Designing a minibinder for a Bacteroidales tetratricopeptide repeat protein

How does a small protein grip a surface where nonpolar patches lie among acidic and basic side chains? Covering the patches sheds water favorably, but burying a nearby charge without a partner has a cost. That is the problem posed by this mostly helical site on a tetratricopeptide repeat-containing protein from Bacteroidales. Every structure and binding outcome described here is a computational prediction, with no measurement behind it.

Target sequence: MMEKKSYDDLYDALEHCKVDSEEEFELYKEMVAICEDGIKDFRDDLEDDGARGFMPLEVDHYAAPMDNLSRIYMKRGEHDKALHLLEQVMPMYRILEIFEKKYTYQRCYALKAMAECLDKLGRDNMAILCKYELKHLQQEVLESRENAGSCFK

Starting binder, 80 residues: MKEKIEEVIKELEEAAKKKGWTPKIKIKEYSVIVDIIDSATGEKFYVYFTGFKEHNPEPLSLKNTYDILQEVLNIVKEEN

Backbone model:
């Protein structure tokens, strides 16, 4: 329902900007604002049990720019801002994984980034639980590969 | 499956207690939310929030709920 620059307009602009530029950073911030606005009801809908749902591709569509911007914030040393985005991304990947196990890799990568941010910020208890979640998830990936290895040939 | 869910909740509470933590568990039609609280300080320091509602969604099955809670239990039980 937003009437500003579209996601597609910003995506096109990003294709033409220099990697790691200030322009790229500003464009990602604009795109993430659209994504954050698009998912703001997501948690409220689940809490209310009265649902406005997202299709799995729509959830991933919003999560990817937020994940990408978090990496830019990490490169810039702004770990608190990166963590804020990663905290929003984590429920999206956990939800996607309920329906499609292929999102386990995205969840693993996001957990690694999140743990790094938490270590930098001195959030020890949260960092420990994120690392335990990652450890468990990596074990599931390893077991899944062993069980499904012949199926992917 | 309801009995297994009750069992995993009890196991989660016991595992957390051993570490000085208190879980607060909300099981809803479309979501599971587990907050982990430091029992000594009252600080909520970890939130495991998952669940999904597609356009025209179905509720989480009892098995989905059990699997989510079992995953949280495994995380909380983990040792270095």
């Amino acid at each position: 329902m937003m009437e500003k620059k579209s996601y597609d307009d910003l995506y096109d602009a990003l294709e033409h900007c220099k990697v790691d530029s200030e322009e790229e950073f500003e464009l990602y911030k604009e795109m993430v604002a659209i994504c954050e606005d698009g998912i703001k009801d997501f948690r409220d809908d689940l809490e209310d049990d009265g649902a406005r749902g997202f299709m799995p591709l729509e959830v991933d569509h919003y999560a990817a720019p937020m994940d990408n911007l978090s990496r830019i914030y990490m490169k810039r040393g702004e770990h608190d801002k990166a963590l804020h985005l990663l905290e929003q991304v984590m429920p999206m990947y956990r939800i996607l994984e309920i329906f499609e196990k292929k999102y386990t890799y995205q969840r693993c990568y996001a957990l690694k980034a999140m743990a790094e941010c938490l270590d930098k910020l001195g959030r020890d208890n949260m960092a420990i639980l994120c690392k335990y979640e990652l450890k468990h998830l990596q074990q599931e990936v390893l077991e899944s590969r062993e069980n499904a290895g012949s199926c992917f040939k | 499956m309801k009995e297994k869910i009750e069992e995993v909740i009890k196991e989660l509470e016991e595992a957390a207690k051993k570490k000085g933590w208190t879980p607060k568990i909300k099981i809803k039609e479309y979501s599971v939310i587990v907050d982990i609280i430091d029992s000594a300080t009252g600080e909520k320091f970890y939130v495991y929030f998952t669940g999904f509602k597609e356009h025209n969604p179905e509720p989480l099955s009892l098995k989905n709920t059990y699997d989510i809670l079992q995953e949280v239990l495994n995380i909380v039980k983990e040792e270095n």

Mutations are always in the binder. Each variant is made from the best design so far and compared with it.

1. Problem: In which direction does I75K push binding? Solution: Sharply downward, by prediction. I75, on the binder's second helix, rests against target E133. Lysine might seem a natural partner for that glutamate, yet no reliable bound arrangement emerges. The position may need a compact nonpolar side chain more than an opposite charge. The starting design stays.

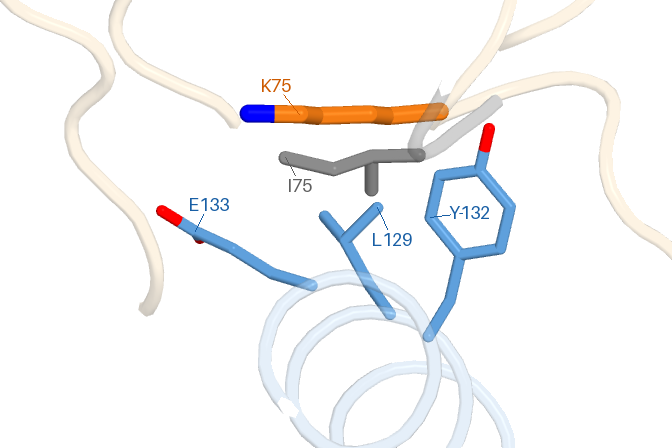
I75K beside target L129, Y132 and E133, with the old side chain gray, the new one orange and target residues blue. Throughout, dashed lines are the polar contacts of just the one model drawn; the discussion ignores those that don't recur across predictions.

2. Problem: Can you tell me if E54I compromises binding? Solution: Yes, predicted binding is compromised. Binder E54 sits in a loop and only grazes target G53 and M55, but with isoleucine the binder's placement becomes uncertain. Such faint contacts do not explain the loss, and E54 is kept.

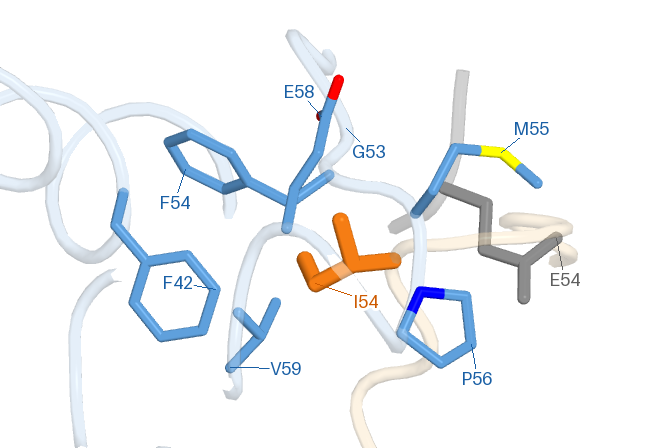
E54I overlaid on the earlier pose, near target G53 and M55.

3. Problem: K26R/F49R would impair recognition of the target. True? Solution: True, recognition is predicted to suffer. Binder K26, on the first strand, has no consistent target contact. Binder F49, on the third, nestles against target R43, L46 and P91, while its backbone hydrogen-bonds to target R94. The variant yields no dependable complex and is dropped. This comparison alone cannot divide the blame.

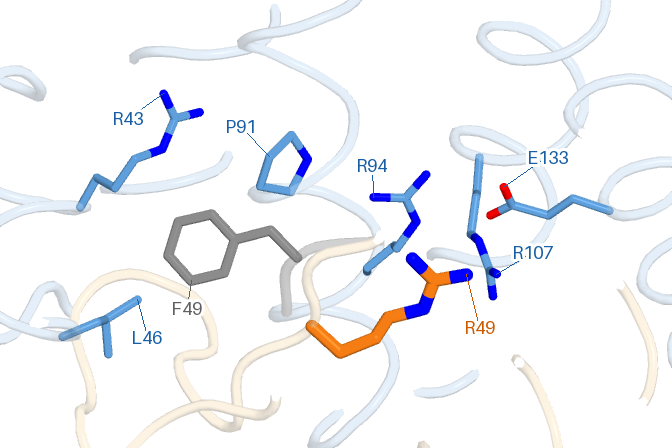
F49R from the double variant, overlaid on the earlier pose near target R43, L46, P91 and R94.

4. Problem: Which way does F49R alone push binding? Solution: Steeply downward in the prediction, with no credible docking. Arginine probably spoils the ring's nonpolar contact with target L46 and P91 while bringing positive charge near target R43 and R94. The loss was milder with K26R present, for reasons the contacts do not reveal. The starting design remains the best so far.

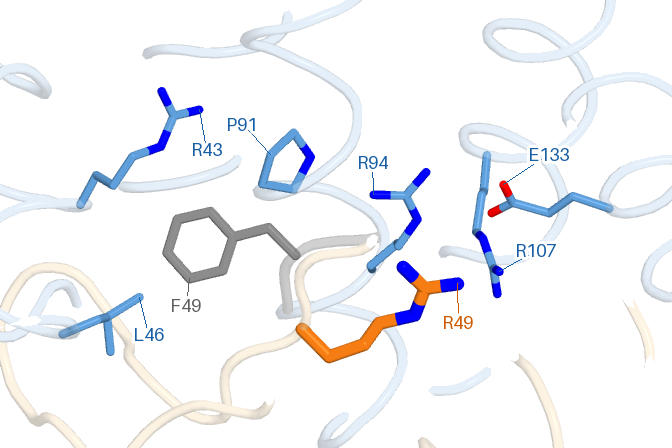
F49R alone, overlaid on the earlier pose among target R43, L46, P91 and R94.

5. Problem: Does F49Y compromise binding? Solution: It doesn't; it is predicted to strengthen it. Tyrosine keeps the ring against target R43, L46 and P91 and also reaches target F42, although the backbone hydrogen bond to target R94 disappears. Binder D35 gains a salt bridge with target R43, and binder W21 meets target N125. These additions may outweigh the new proximity of positive charges on binder K26 and target R43. F49Y is carried forward.

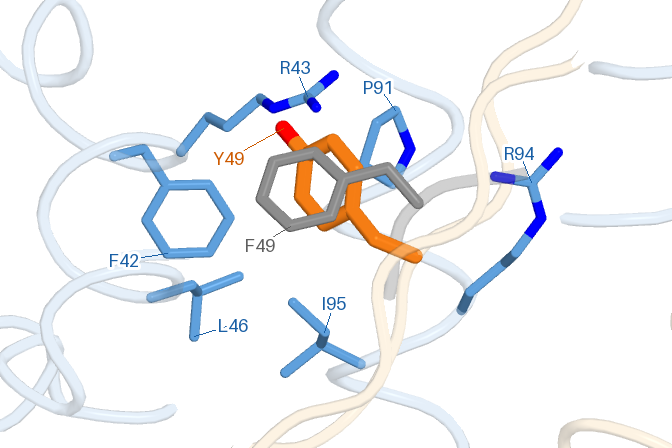
F49Y with target F42, R43, L46, P91 and R94.

6. Problem: Y48I/Y49T would impair recognition. True? Solution: True, and the predicted damage is severe. Binder Y48 lies against target R94 and E133 and hydrogen-bonds to target R107, while binder Y49 covers the patch around target L46 and P91. Short, branched replacements probably cannot span these surfaces, and the binder finds no clear seat. The two effects cannot be separated, and both tyrosines stay.

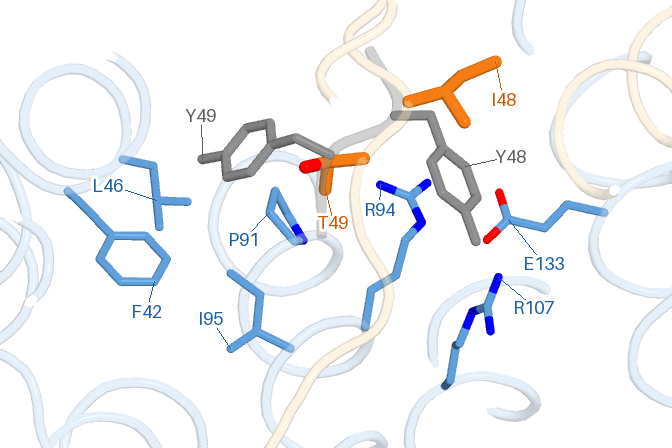
Y48I/Y49T overlaid on the earlier pose, with target L46, P91, R94, R107 and E133.

7. Problem: In which direction does K44W/F52N push binding? Solution: Far downward, according to the prediction. Both positions are in loops. Replacing binder K44 removes a positive charge near target R43, but replacing binder F52 removes a ring that leans on target F99. No trustworthy complex results. Lost aromatic contact or the tryptophan's bulk could be responsible, and neither mutation is kept.

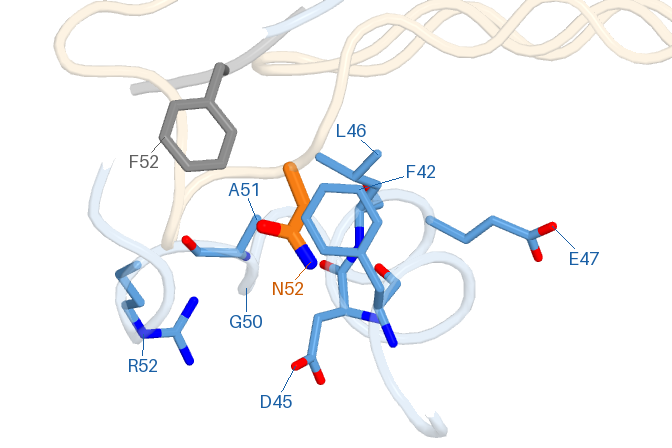
F52N overlaid on the earlier pose, near target F42, D45, L46 and R52.

8. Problem: Can you tell me if E79Q compromises binding? Solution: Yes, computed binding weakens. This position near the binder's end only brushes target Y132 and K135, with or without its charge. Elsewhere, binder K53 leaves target R52, binder I75 leaves target L129, and binder E71 approaches the similarly charged target E140. The cost may therefore be indirect, despite a new contact between binder K28 and target D49. E79 stays.

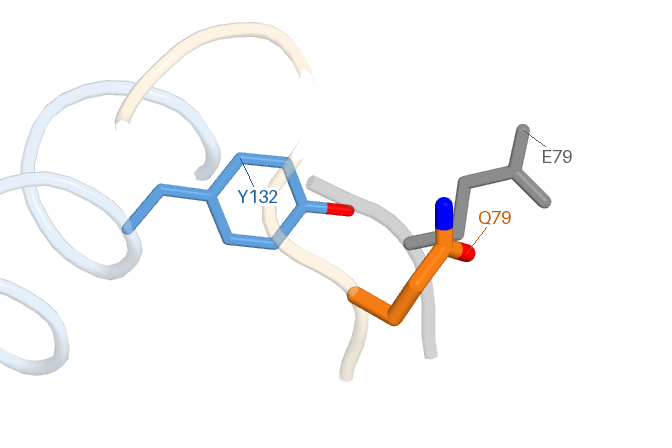
E79Q beside target Y132.

9. Problem: E54D would impair recognition. True? Solution: True, modelled recognition is impaired. In the best design so far, binder E54 lies against target F99. Aspartate has the same charge but is a carbon shorter, and it scarcely reaches that ring. Binder E43 also loses its salt bridge to target R123. These losses plausibly outweigh binder K28 meeting target D49, and the variant is set aside.

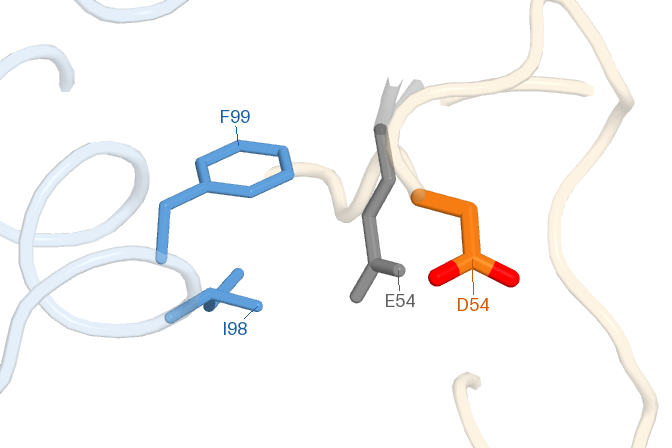
E54D beside target I98 and F99.

10. Problem: Where does E71K push binding? Solution: Nowhere much; predicted binding stays put. Reversing this charge on the second helix gives up a salt bridge to target R107, and the lysine only skims target E140. Binder S31 also loses its hydrogen bond to the backbone of target L46. Possible compensation comes from binder K28 forming a salt bridge with target E47, and binder W21 reaching target Y132. The best design so far is unchanged.

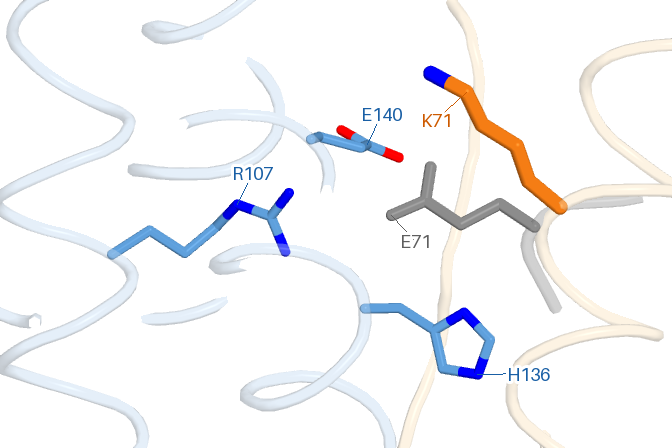
E71K with target R107, H136 and E140.

11. Problem: Does F45V/N80F compromise binding? Solution: Yes, predicted binding is badly compromised. Binder F45, on the third strand, covers target N125, M126 and L129, whereas the terminal N80 hardly meets target Y132. The variant cannot be placed reliably and is discarded. Valine may cover too little, or the new terminal ring may interfere, but neither effect is isolated.

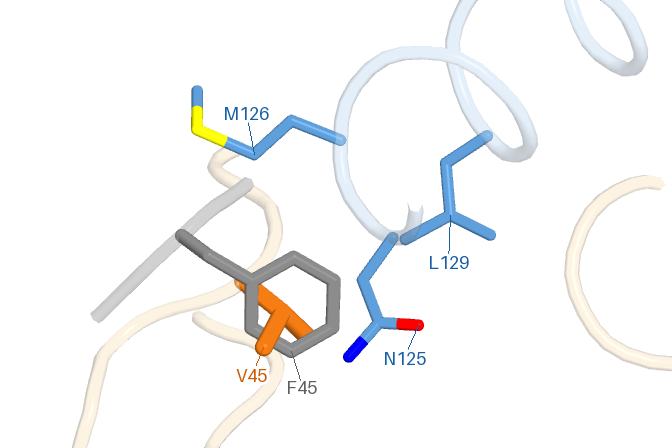
F45V with target N125, M126 and L129.

12. Problem: W21K would impair recognition. True? Solution: True, the expected impairment is large. Binder W21, on the first strand, lays its broad ring against target N125 and L129. A flexible, charged lysine is presumably a poor cover for that leucine, and no convincing complex is found. W21 is retained.

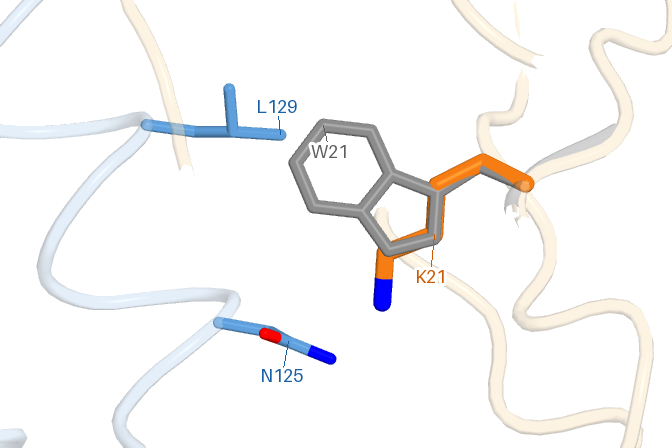
W21K overlaid on the earlier pose, beside target N125 and L129.

13. Problem: In which direction does F45L/E71K push binding? Solution: Upward, by prediction. Leucine keeps contact with target N125 and M126 while releasing L129, and binder K71 again forfeits the salt bridge to target R107. Binder E43 now touches target M126, and the backbone of binder N74 hydrogen-bonds to target H136. Since E71K alone changes little, F45L seems to make the difference, by itself or together with the lysine, perhaps by letting its neighbors settle closer. Both mutations are carried forward.

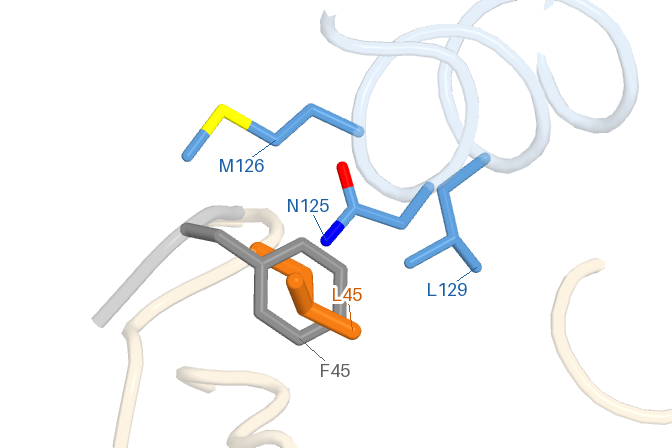
F45L with target N125, M126 and L129.

14. Problem: Can you tell me if Y49E/F52L/N80D compromises binding? Solution: No, predicted binding is about intact, though the binder shifts. Binder E49 trades contact with target L46 for a salt bridge to target R43 and a backbone hydrogen bond to target R94. Binder position 52 moves from target I98 and F99 to R43, while binder D80 preserves the hydrogen bond to target Y132. New polar contacts, including a backbone hydrogen bond between binder G51 and target P91, may offset the missing rings. The variant is not adopted.

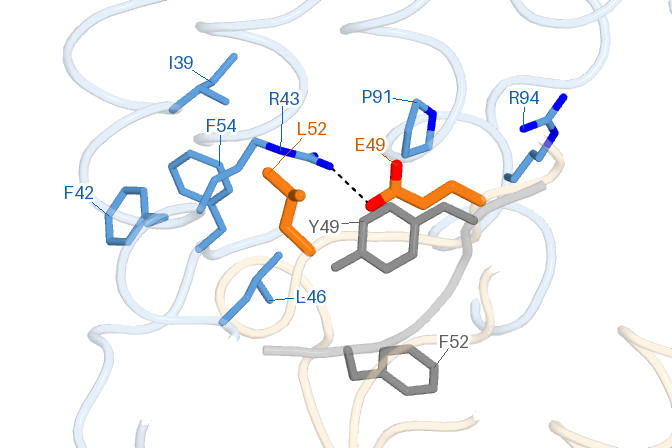
Y49E/F52L with target F42, R43, L46, P91 and R94.

15. Problem: L45V/Y49H would impair recognition. True? Solution: Not true; computed recognition stays roughly steady. Valine holds target N125 but loses M126. Histidine holds target P91, loses L46 and gains a backbone hydrogen bond to target R94. The binder repositions, bringing its I68 onto target I98 and its I75 onto target L129, which may make up for the smaller side chains. Neither mutation is carried forward.

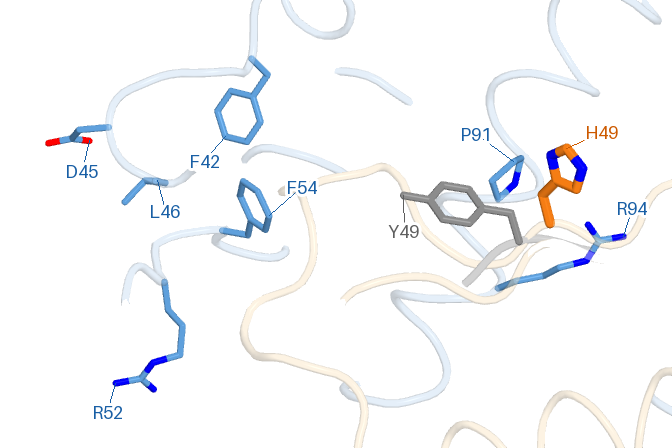
Y49H with target F42, L46, P91 and R94.

16. Problem: Which way does Y49F/E54D/P57W push binding? Solution: Upward in the prediction. Binder F49 keeps target L46 and P91, adding contact with target R43 and the backbone hydrogen bond to R94. Binder D54 rests on target F99, whereas the glutamate only grazes target A51 and G53. In the same loop, P57 has no lasting target contact, but tryptophan reaches target R52 and G53. That extra surface is a tempting explanation, since F49 and D54 each fare worse in earlier comparisons, but no variant isolates it. All three mutations are kept.

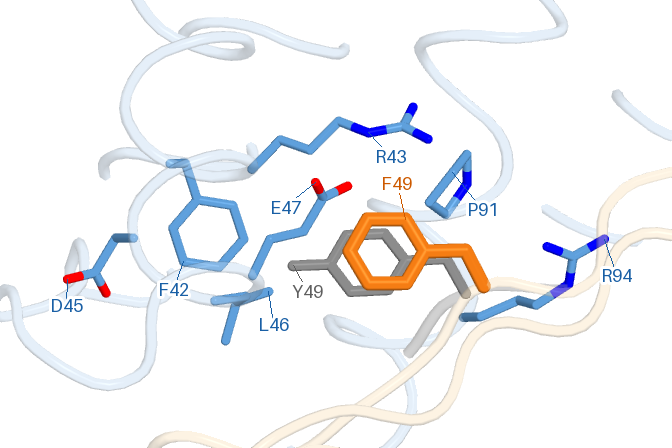
Y49F with target R43, L46, P91 and R94.

17. Problem: Does Y30D/F49N/K53H compromise binding? Solution: Yes, predicted binding falls steeply, leaving no well-defined complex. Binder Y30 lies against target D49, so aspartate there invites repulsion. F49N takes the ring away from target L46 and P91. K53H replaces a lysine that forms a salt bridge with target D45 and touches target L46 and R52. Any of these could contribute, and none is kept.

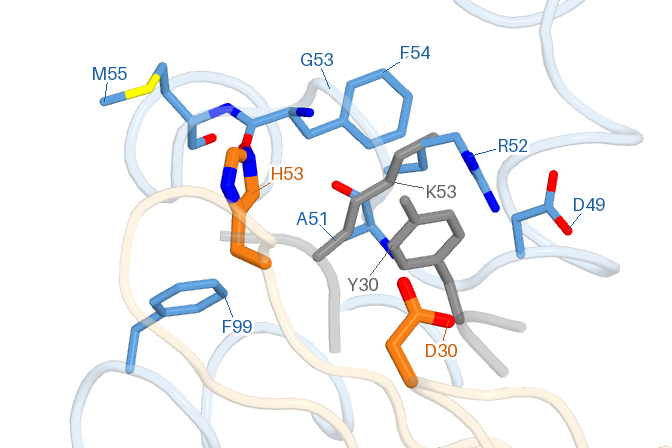
Y30D/K53H overlaid on the earlier pose, near target D49, A51, R52 and G53.

The best design overall is variant 16, predicted to bind far better than the start and with a confidently modelled interface. It differs from the start by F45L/E54D/P57W/E71K, position 49 having returned to phenylalanine.

Final sequence: MKEKIEEVIKELEEAAKKKGWTPKIKIKEYSVIVDIIDSATGEKLYVYFTGFKDHNWEPLSLKNTYDILQKVLNIVKEEN

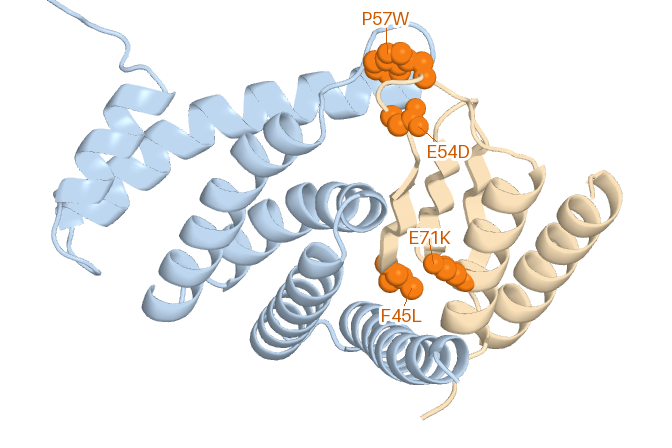
The whole final complex, with the target pale blue, the binder pale orange and side chains that differ from the start as orange spheres.

What does this target want from a binder? The predictions favor an interface built around the binder's third strand. There, L45 meets target N125 and M126, Y46 and Y48 hydrogen-bond to target E133 and R107 respectively, and phenylalanine or tyrosine at 49 covers target L46 and P91. Glutamate or histidine at 49 is tolerated alongside other mutations and a shifted binder, but brings no predicted gain.

Around that strand, the predictions favor nonpolar bulk at binder W21 and I75, facing the target helix that carries L129 and E133. The best combination also sets binder loop rings Y30, F52 and W57 against target D49, F99 and R52 respectively, and pairs binder K53 and E78 with target D45 and K135. Binder position 71 accepts either charge, position 79 does better with glutamate than glutamine, and aspartate at 54 succeeds only in combination.

The predictions argue against lysine at binder positions 21 and 75, arginine at 49, isoleucine at 54, and removing the rings at 48 and 49 together. Despite the site's many charges, they generally favor preserving its nonpolar and aromatic contacts.